# Nanobody design review: Micropruina diacylglycerol glucosyltransferase

The target was the processive diacylglycerol beta-glucosyltransferase of Micropruina sp., possibly a single domain of it: MPELMAAADVLITKAGPGTISEGFISGLPIILYSRLPGQEEGNVLYVIGEGAGTWAPEPAMVVSVIQNWLKHPDRLSETTAASRSVARPLAARQIAQHLMKVVRGE

The starting binder was a nanobody (VHH): QVQLVESGGGLVQPGRSLRLSCAASGYDVSKSTSAWYRQAPGKQRELVASIYKDGGTTYADSVKGRFTISRDNGKNTVYLQMNSLKPEDTAVYYCNVFNGLYWGQGTQVTVSS

Predicted structure:
């Protein structure tokens, strides 16, 4: 177990917007195991839709995903690359949103 | 609304074959990874096979060489061809699409003499 944890280039998290943003900024593939109904479905859809992660709501499913990535590092690399690609546009959107607030005097 | 309907399960003797189907509506299965999981009585759900957006496939060691995952994009359906079935393959089989997000309700496969 510690050796799997020591390969800690994977974020395993609830679908909170803060932890997801940190995962993208760090360029990590994401395993989402929980979300708040009605509030966080969009976060899950965004991560999954960008190919930056997978939904695994049970511990055994999380283990299966990690084992599959260990056996197929090309699939882990694809997910990691998708996460890093999101990080660039997310940062740009945050900068643009901040600039729009400044322009509006907000 | 996304719906997944699994079919093709049943009771078969060891050494026989079954073909599972997972017909999707409300989501295009060609756009993401689809997978089959299974859960045997008293056990945790385990990944059996995956088919990726690019058509590549991966398998659990316990089924490699016996099971084949495939996809028919025209029918929006994911399949699991299960050959040389063993009693150890007895489980409820679940299809998922969209990288684990959408799940079917499962279909029972029982391999018994």
């Amino acid at each position: 177990m510690p050796e799997l944890m020591a390969a800690a280039d994977v974020l395993i998290t609830k679908a909170g917007p803060g932890t997801i943003s940190e995962g993208f900024i760090s360029g990590l593939p994401i395993i989402l195991y929980s979300r708040l109904p009605g509030q966080e479905e969009g976060n899950v859809l965004y991560v999954i839709g960008e190919g930056a992660g997978t939904w695994a709501p049970e511990p055994a499913m999380v283990v299966s995903v990690i084992q599959n990535w260990l056996k197929h590092p090309d699939r882990l690399s694809e997910t990691t690359a998708a996460s890093r690609s999101v990080a660039r546009p997310l940062a740009a959107r945050q900068i643009a949103q901040h600039l729009m607030k400044v322009v509006r005097g907000e | 609304q996304v719906q997944l309907v699994e079919s093709g399960g049943g009771l078969v003797q060891p050494g026989r074959s079954l073909r599972l189907s997972c017909a999707a509506s409300g989501y295009d299965v060609s756009k993401s990874t689809s997978a089959w999981y299974r859960q045997a009585p008293g056990k945790q759900r385990e990944l059996v096979a995956s088919i990726y957006k690019d058509g590549g496939t991966t398998y659990a060691d316990s089924v490699k060489g016996r099971f084949t995952i495939s996809r028919d994009n025209g029918k929006n359906t994911v399949y699991l061809q299960m050959n040389s079935l063993k009693p150890e393959d007895t489980a409820v089989y679940y299809c998922n699409v969209f990288n684990g997000l959408y799940w079917g309700q499962g279909t029972q496969v029982t391999v018994s003499s």

The site was largely helical. In the starting model, the binder's CDR3 lay against target Leu45, Ile48 and Gly49 and the strand residue Trp55. CDR2 met a more polar stretch of the target at Asn68, Lys71, His72 and Arg75, while the framework's contacts included target Ala60 and Met61. Numbering is sequential along each chain and follows no antibody scheme.

All structures and outcomes here came from comparing computed models, and nothing was measured. Each design added one mutation to the parent, meaning the best binder up to that point.

## CDR2 beside target Asn68

Thr58Tyr replaced a threonine that hydrogen-bonded to target Asn68 and rested against His72. The mutation was predicted to impair binding severely. The nanobody could no longer be placed reliably, perhaps because the ring was too large for the space that threonine had filled.

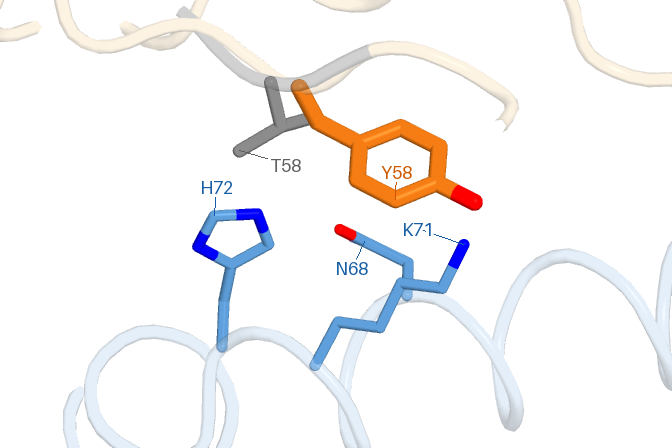
Thr58Tyr near target Asn68, Lys71 and His72, with the old side chain gray, the new one orange and target residues blue. Only one of the repeated predictions is pictured each time, with dashes for its possible hydrogen bonds; the discussion ignores those that don't recur across predictions.

## CDR3 between target Leu45 and Trp55

Leu101Tyr changed a leucine lying against target Leu45 and Trp55. The predicted outcome was a gain in binding, and this design became the parent. Tyrosine kept both contacts, extended to target Glu41, Val44 and Ile48, and hydrogen-bonded to Glu41. Binder Asn99 gained a hydrogen bond to the target's Ile48 backbone, while binder Tyr37 lost touch with target Met61. The broad ring probably covered this mostly hydrophobic patch more fully.

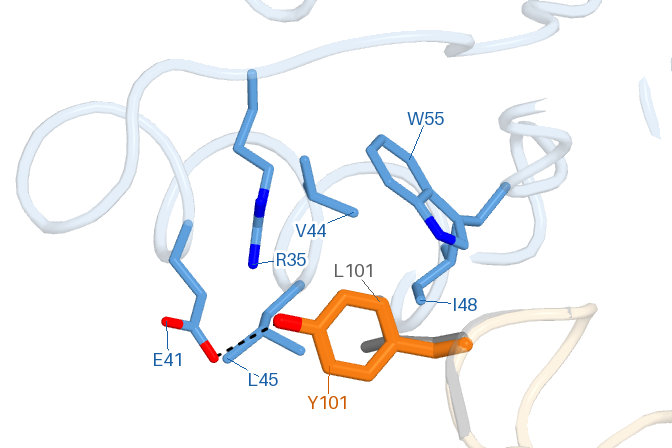
Leu101Tyr among target Arg35, Glu41, Val44, Leu45, Ile48 and Trp55.

Tyr101Ser exchanged that ring, which spanned the patch from target Glu41 to Trp55, for a short hydroxyl-bearing side chain. Computationally, this design bound far less favorably than the parent. No dependable binding arrangement emerged, suggesting that a hydroxyl could not stand in for the aromatic surface.

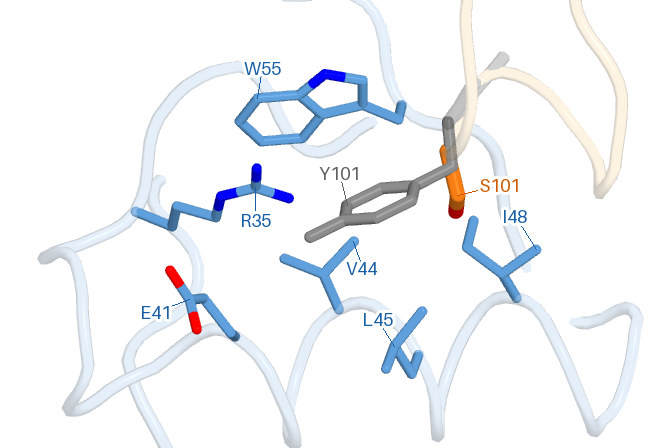
Tyr101Ser among target Arg35, Glu41, Val44, Leu45, Ile48 and Trp55.

## Target Arg75 and the Ile48 helix

Asp54Tyr replaced a CDR2 aspartate that formed a salt bridge with target Arg75 but sat near the like-charged Glu78. Its predicted affinity came out far behind the parent's. Tyrosine found no lasting contact, although binder Thr58 now leaned on target Asn68. The aspartate's attraction to Arg75 apparently outweighed any repulsion from Glu78.

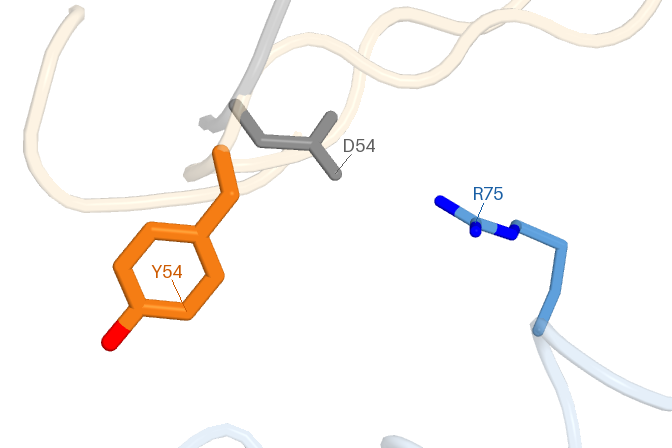
Asp54Tyr beside target Arg75.

Phe98Glu put an acid in place of a CDR3 ring that covered target Leu45, Ile48 and Gly49 in the parent. According to the model, this likely made a looser binder. Glutamate retained only the Ile48 contact, and a carboxylate was probably a poor match for this nonpolar helix face.

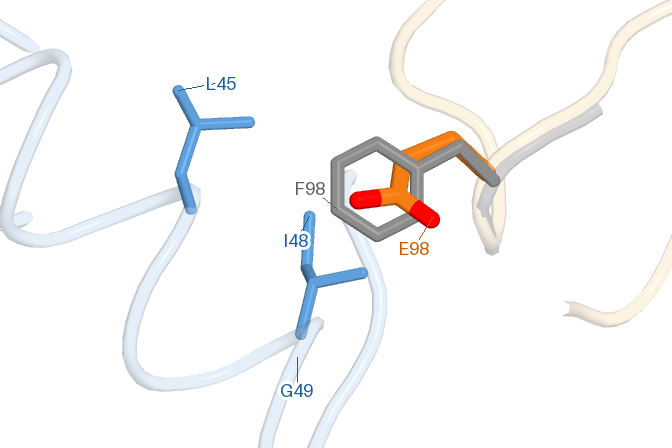
Phe98Glu against target Leu45, Ile48 and Gly49.

## CDR2 along the polar stretch

Thr58Asn substituted another small polar residue for the threonine touching target Asn68 and His72. The mutation impaired predicted binding. Asparagine stayed against His72 and hydrogen-bonded to it, but the bond to Asn68 was gone. Together with the tyrosine result, this suggested that threonine's compact shape and hydroxyl position suited the spot.

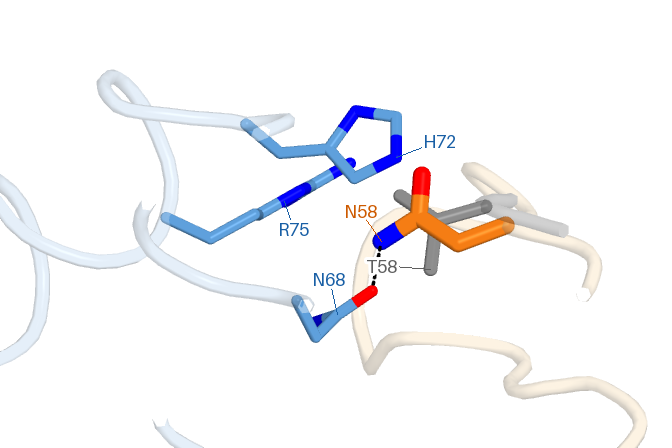
Thr58Asn near target Asn68, His72 and Arg75.

Tyr52Ile changed a tyrosine that hydrogen-bonded to target Asn68 and lay along Arg75. Relative to the parent, the computed binding outcome was a loss. Isoleucine still touched Arg75, and binder Thr58 settled against target Asn68, but the tyrosine's hydrogen bond and binder Asp54's salt bridge both disappeared. Losing these polar links without replacement was the probable cost.

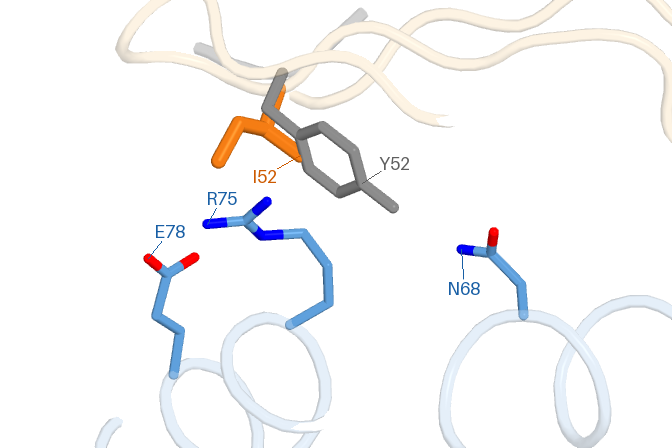
Tyr52Ile near target Asn68, Arg75 and Glu78.

## CDR3 across the helix and strand

Asn99Phe replaced an asparagine that touched target Ile48, hydrogen-bonded to its backbone, and paired main chain to main chain with target Trp55. In the computation, this design bound less favorably than the parent. Phenylalanine contacted target Ile48 and Thr54, kept the Trp55 pairing and added a backbone hydrogen bond to Thr54, but lost the bond to Ile48. Bulk may have been awkward here despite the added contacts.

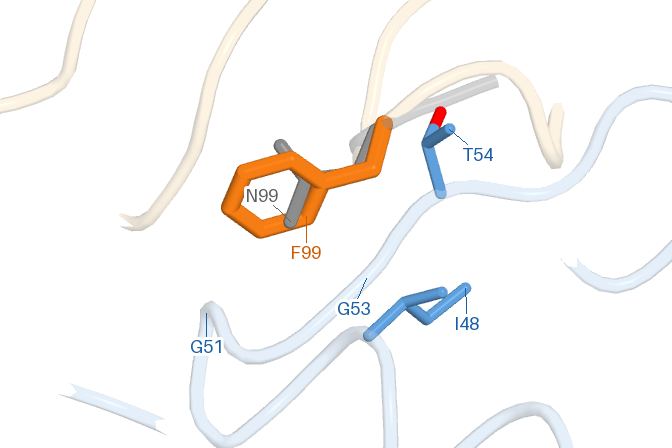
Asn99Phe near target Ile48, Gly51, Gly53 and Thr54.

Tyr101Thr put a small branched residue where tyrosine contacted target Glu41, Val44, Leu45, Ile48 and Trp55. The modelled affinity fell far behind the parent's. Threonine only grazed the hydrophobic residues, and binder Asn99 lost its bond to the target's Ile48 backbone. Like serine, threonine seemed too short to fill the patch.

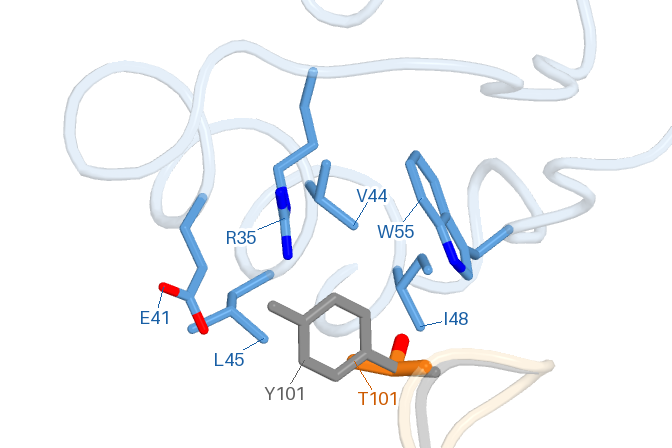
Tyr101Thr among target Arg35, Glu41, Val44, Leu45, Ile48 and Trp55.

## CDR2 around target Arg75

Tyr52Asn placed an amide where tyrosine met target Asn68 and Arg75. The binder was predicted to be neither tighter nor looser, so the parent stayed. Asparagine touched Arg75 and hydrogen-bonded to target Glu78. Binder Asp54 lost its salt bridge, but binder Ser50 and the Gly56 backbone now bonded to Arg75, and binder Thr58 rested on Asn68. Unlike isoleucine, asparagine appeared to support a compensating polar network.

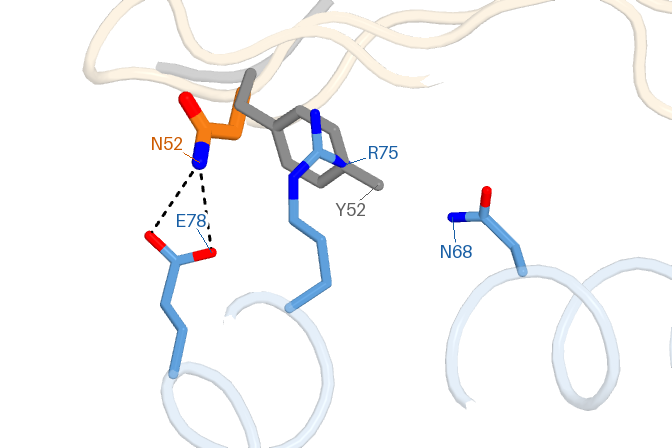
Tyr52Asn near target Asn68, Arg75 and Glu78.

## The CDR3 loop from position 98 to 102

Asn99Gly removed the side chain from the residue that bonded to the backbones of target Ile48 and Trp55. The mutation improved predicted binding and was carried forward. Glycine kept the Trp55 pairing and added a backbone hydrogen bond to target Thr54. Binder Tyr101 gained a hydrogen bond to target Arg35 and gave up its Ile48 contact. Since phenylalanine had also bonded to Thr54, the benefit more plausibly came from glycine's small size or backbone freedom.

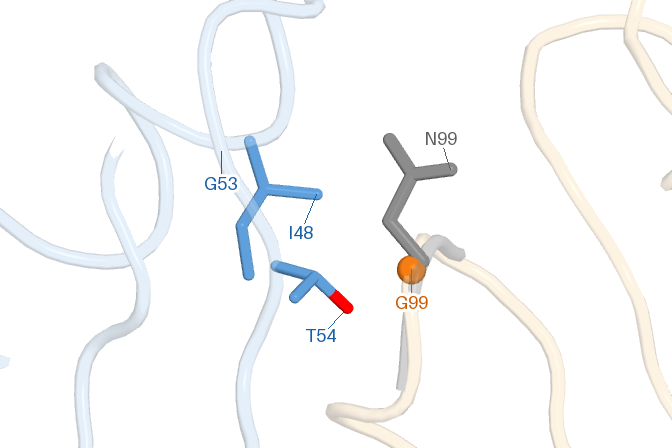
Asn99Gly near target Ile48, Gly53 and Thr54.

Phe98Arg introduced a positive charge where the ring lay over target Leu45, Ile48 and Gly49. The predicted binding outcome was a wash, and phenylalanine stayed. Arginine touched only Leu45. Its long stem may have supplied nonpolar surface while leaving the charge exposed, though the contacts did not explain why it held level.

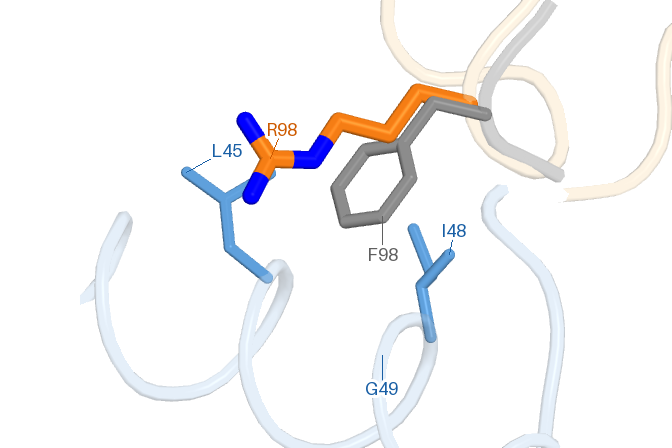
Phe98Arg against target Leu45, Ile48 and Gly49.

Tyr102Asn changed a tyrosine that only brushed target Leu45. Computationally, this design bound much less favorably than the parent. It gave no trustworthy model of the complex, and so faint a contact could hardly account for that. The tyrosine may instead have supported the shape of CDR3.

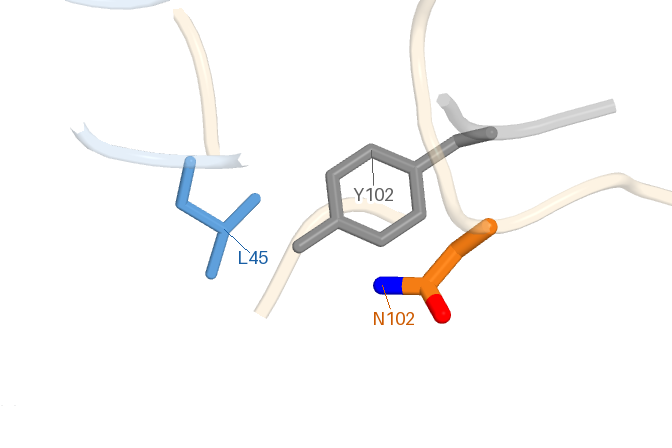
Tyr102Asn beside target Leu45.

Phe98Met exchanged the ring on target Leu45, Ile48 and Gly49 for a flexible hydrophobic chain. Its computed affinity came out behind the parent's. Methionine kept Leu45 and Ile48 but missed Gly49, while binder Arg45 picked up target Met61. Arginine had matched the parent with less contact, so hydrophobic coverage alone did not explain this position.

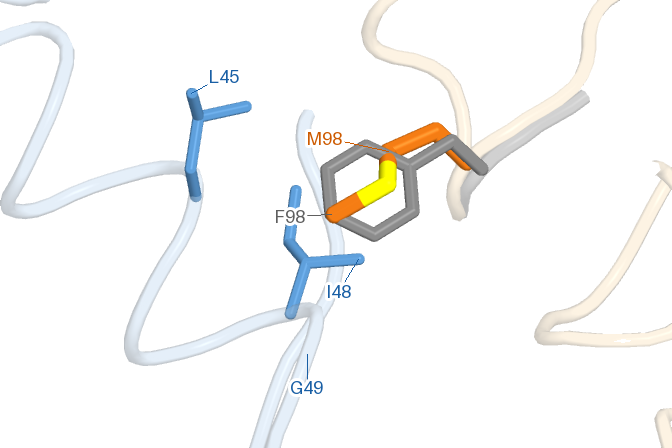
Phe98Met against target Leu45, Ile48 and Gly49.

Tyr101Trp enlarged a residue that hydrogen-bonded to target Arg35 and Glu41 and lay against Glu41, Val44, Leu45 and Trp55. The model suggested a binder about as tight as the parent, which was retained. Tryptophan contacted all of these residues without either hydrogen bond. A large aromatic face therefore seemed to be the main requirement.

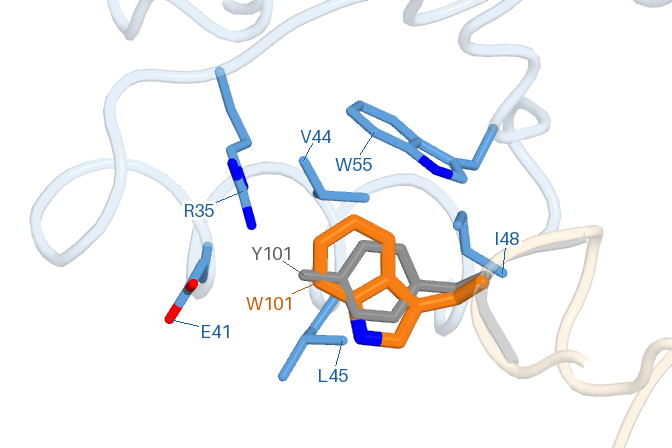
Tyr101Trp among target Arg35, Glu41, Val44, Leu45, Ile48 and Trp55.

Gly99Trp added a large side chain where the binder's backbone bonded to target Thr54 and Trp55. The mutation sharply impaired predicted binding. Both bonds survived, tryptophan touched target Ile48, Gly51 and Thr54, and binder Tyr101 regained Ile48. The contacts alone did not explain the loss, but as with phenylalanine, a bulky residue may have strained the loop.

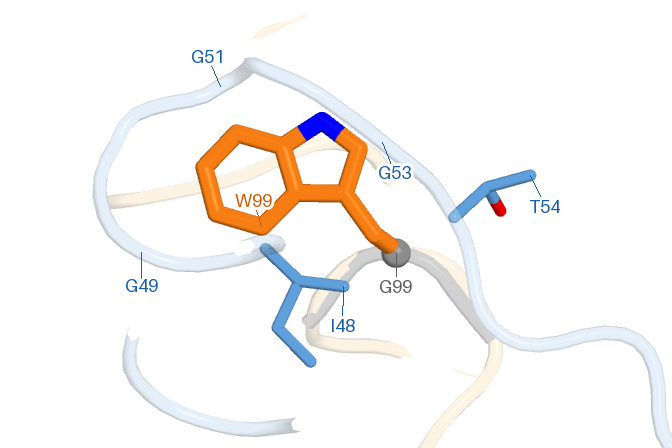
Gly99Trp near target Ile48, Gly49, Gly51, Gly53 and Thr54.

## CDR1 and CDR3 near the Ile48 helix

Ser32Asn lengthened a CDR1 residue that had no persistent contact with the target. The predicted binding outcome was a gain, and this design became the parent. Asparagine hydrogen-bonded to the backbone of target Ile48, which binder Asn99 had once engaged. Its extra reach probably recovered that interaction without crowding position 99.

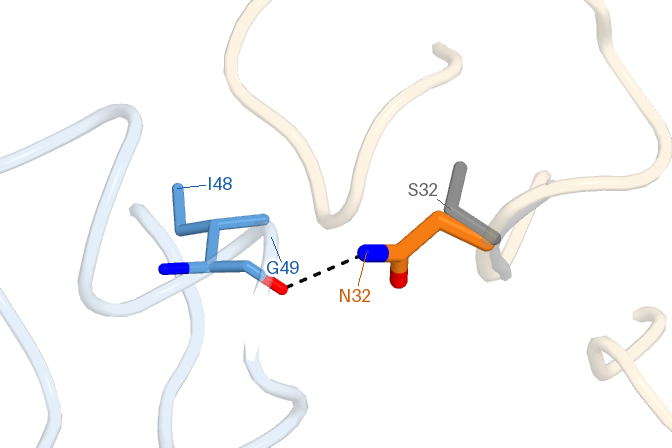
Ser32Asn beside target Ile48 and Gly49.

Tyr101Trp was then made in the Asn32 parent, where tyrosine still bonded to target Arg35 and Glu41 and covered Val44, Leu45 and Trp55. Computationally, it bound comparably to the parent, and tyrosine stayed. Tryptophan again covered the patch without those hydrogen bonds, and binder Leu47 gained a backbone bond to target Ser64. The repeat supported the view that either ring suited the position.

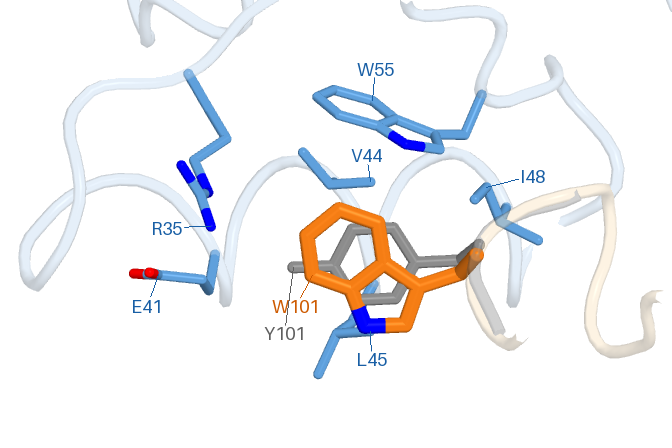
Tyr101Trp with target Arg35, Glu41, Val44, Leu45, Ile48 and Trp55.

## The whole interface

The best design carried Ser32Asn, Asn99Gly and Leu101Tyr. It was predicted to bind far better than the starting nanobody, and its interface was modelled with confidence.

Its sequence was: QVQLVESGGGLVQPGRSLRLSCAASGYDVSKNTSAWYRQAPGKQRELVASIYKDGGTTYADSVKGRFTISRDNGKNTVYLQMNSLKPEDTAVYYCNVFGGYYWGQGTQVTVSS

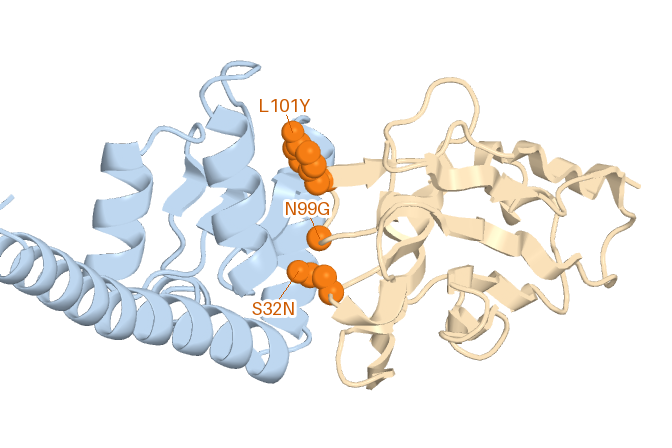
The final complex, with the target pale blue, the binder pale orange and the side chains that differ from the start as orange spheres.

In CDR3, the predictions favored tyrosine or tryptophan at binder position 101, covering target Glu41, Val44, Leu45 and Trp55. They preferred glycine at 99, where the backbone paired with the target strand, and asparagine at CDR1 position 32 to reach the target's Ile48 backbone. Phenylalanine or arginine served at 98, and binder Tyr102 was worth keeping despite its minimal contact.

In CDR2, they favored polar partners: Thr58 for target Asn68, Asp54 for target Arg75, and a hydrogen-bonding tyrosine or asparagine at 52. Binder Gln44, Leu47, Tyr59, Asp61 and Trp103 also touched the target but were never varied, so their preferences remained unknown.

The models argued against small residues at binder position 101, bulky rings at 99, glutamate or methionine at 98, and asparagine at 102. They also disfavored isoleucine at 52, tyrosine at 54, and tyrosine or asparagine at 58. Of the places where an aromatic ring was introduced, only position 101 rewarded it with better predicted binding.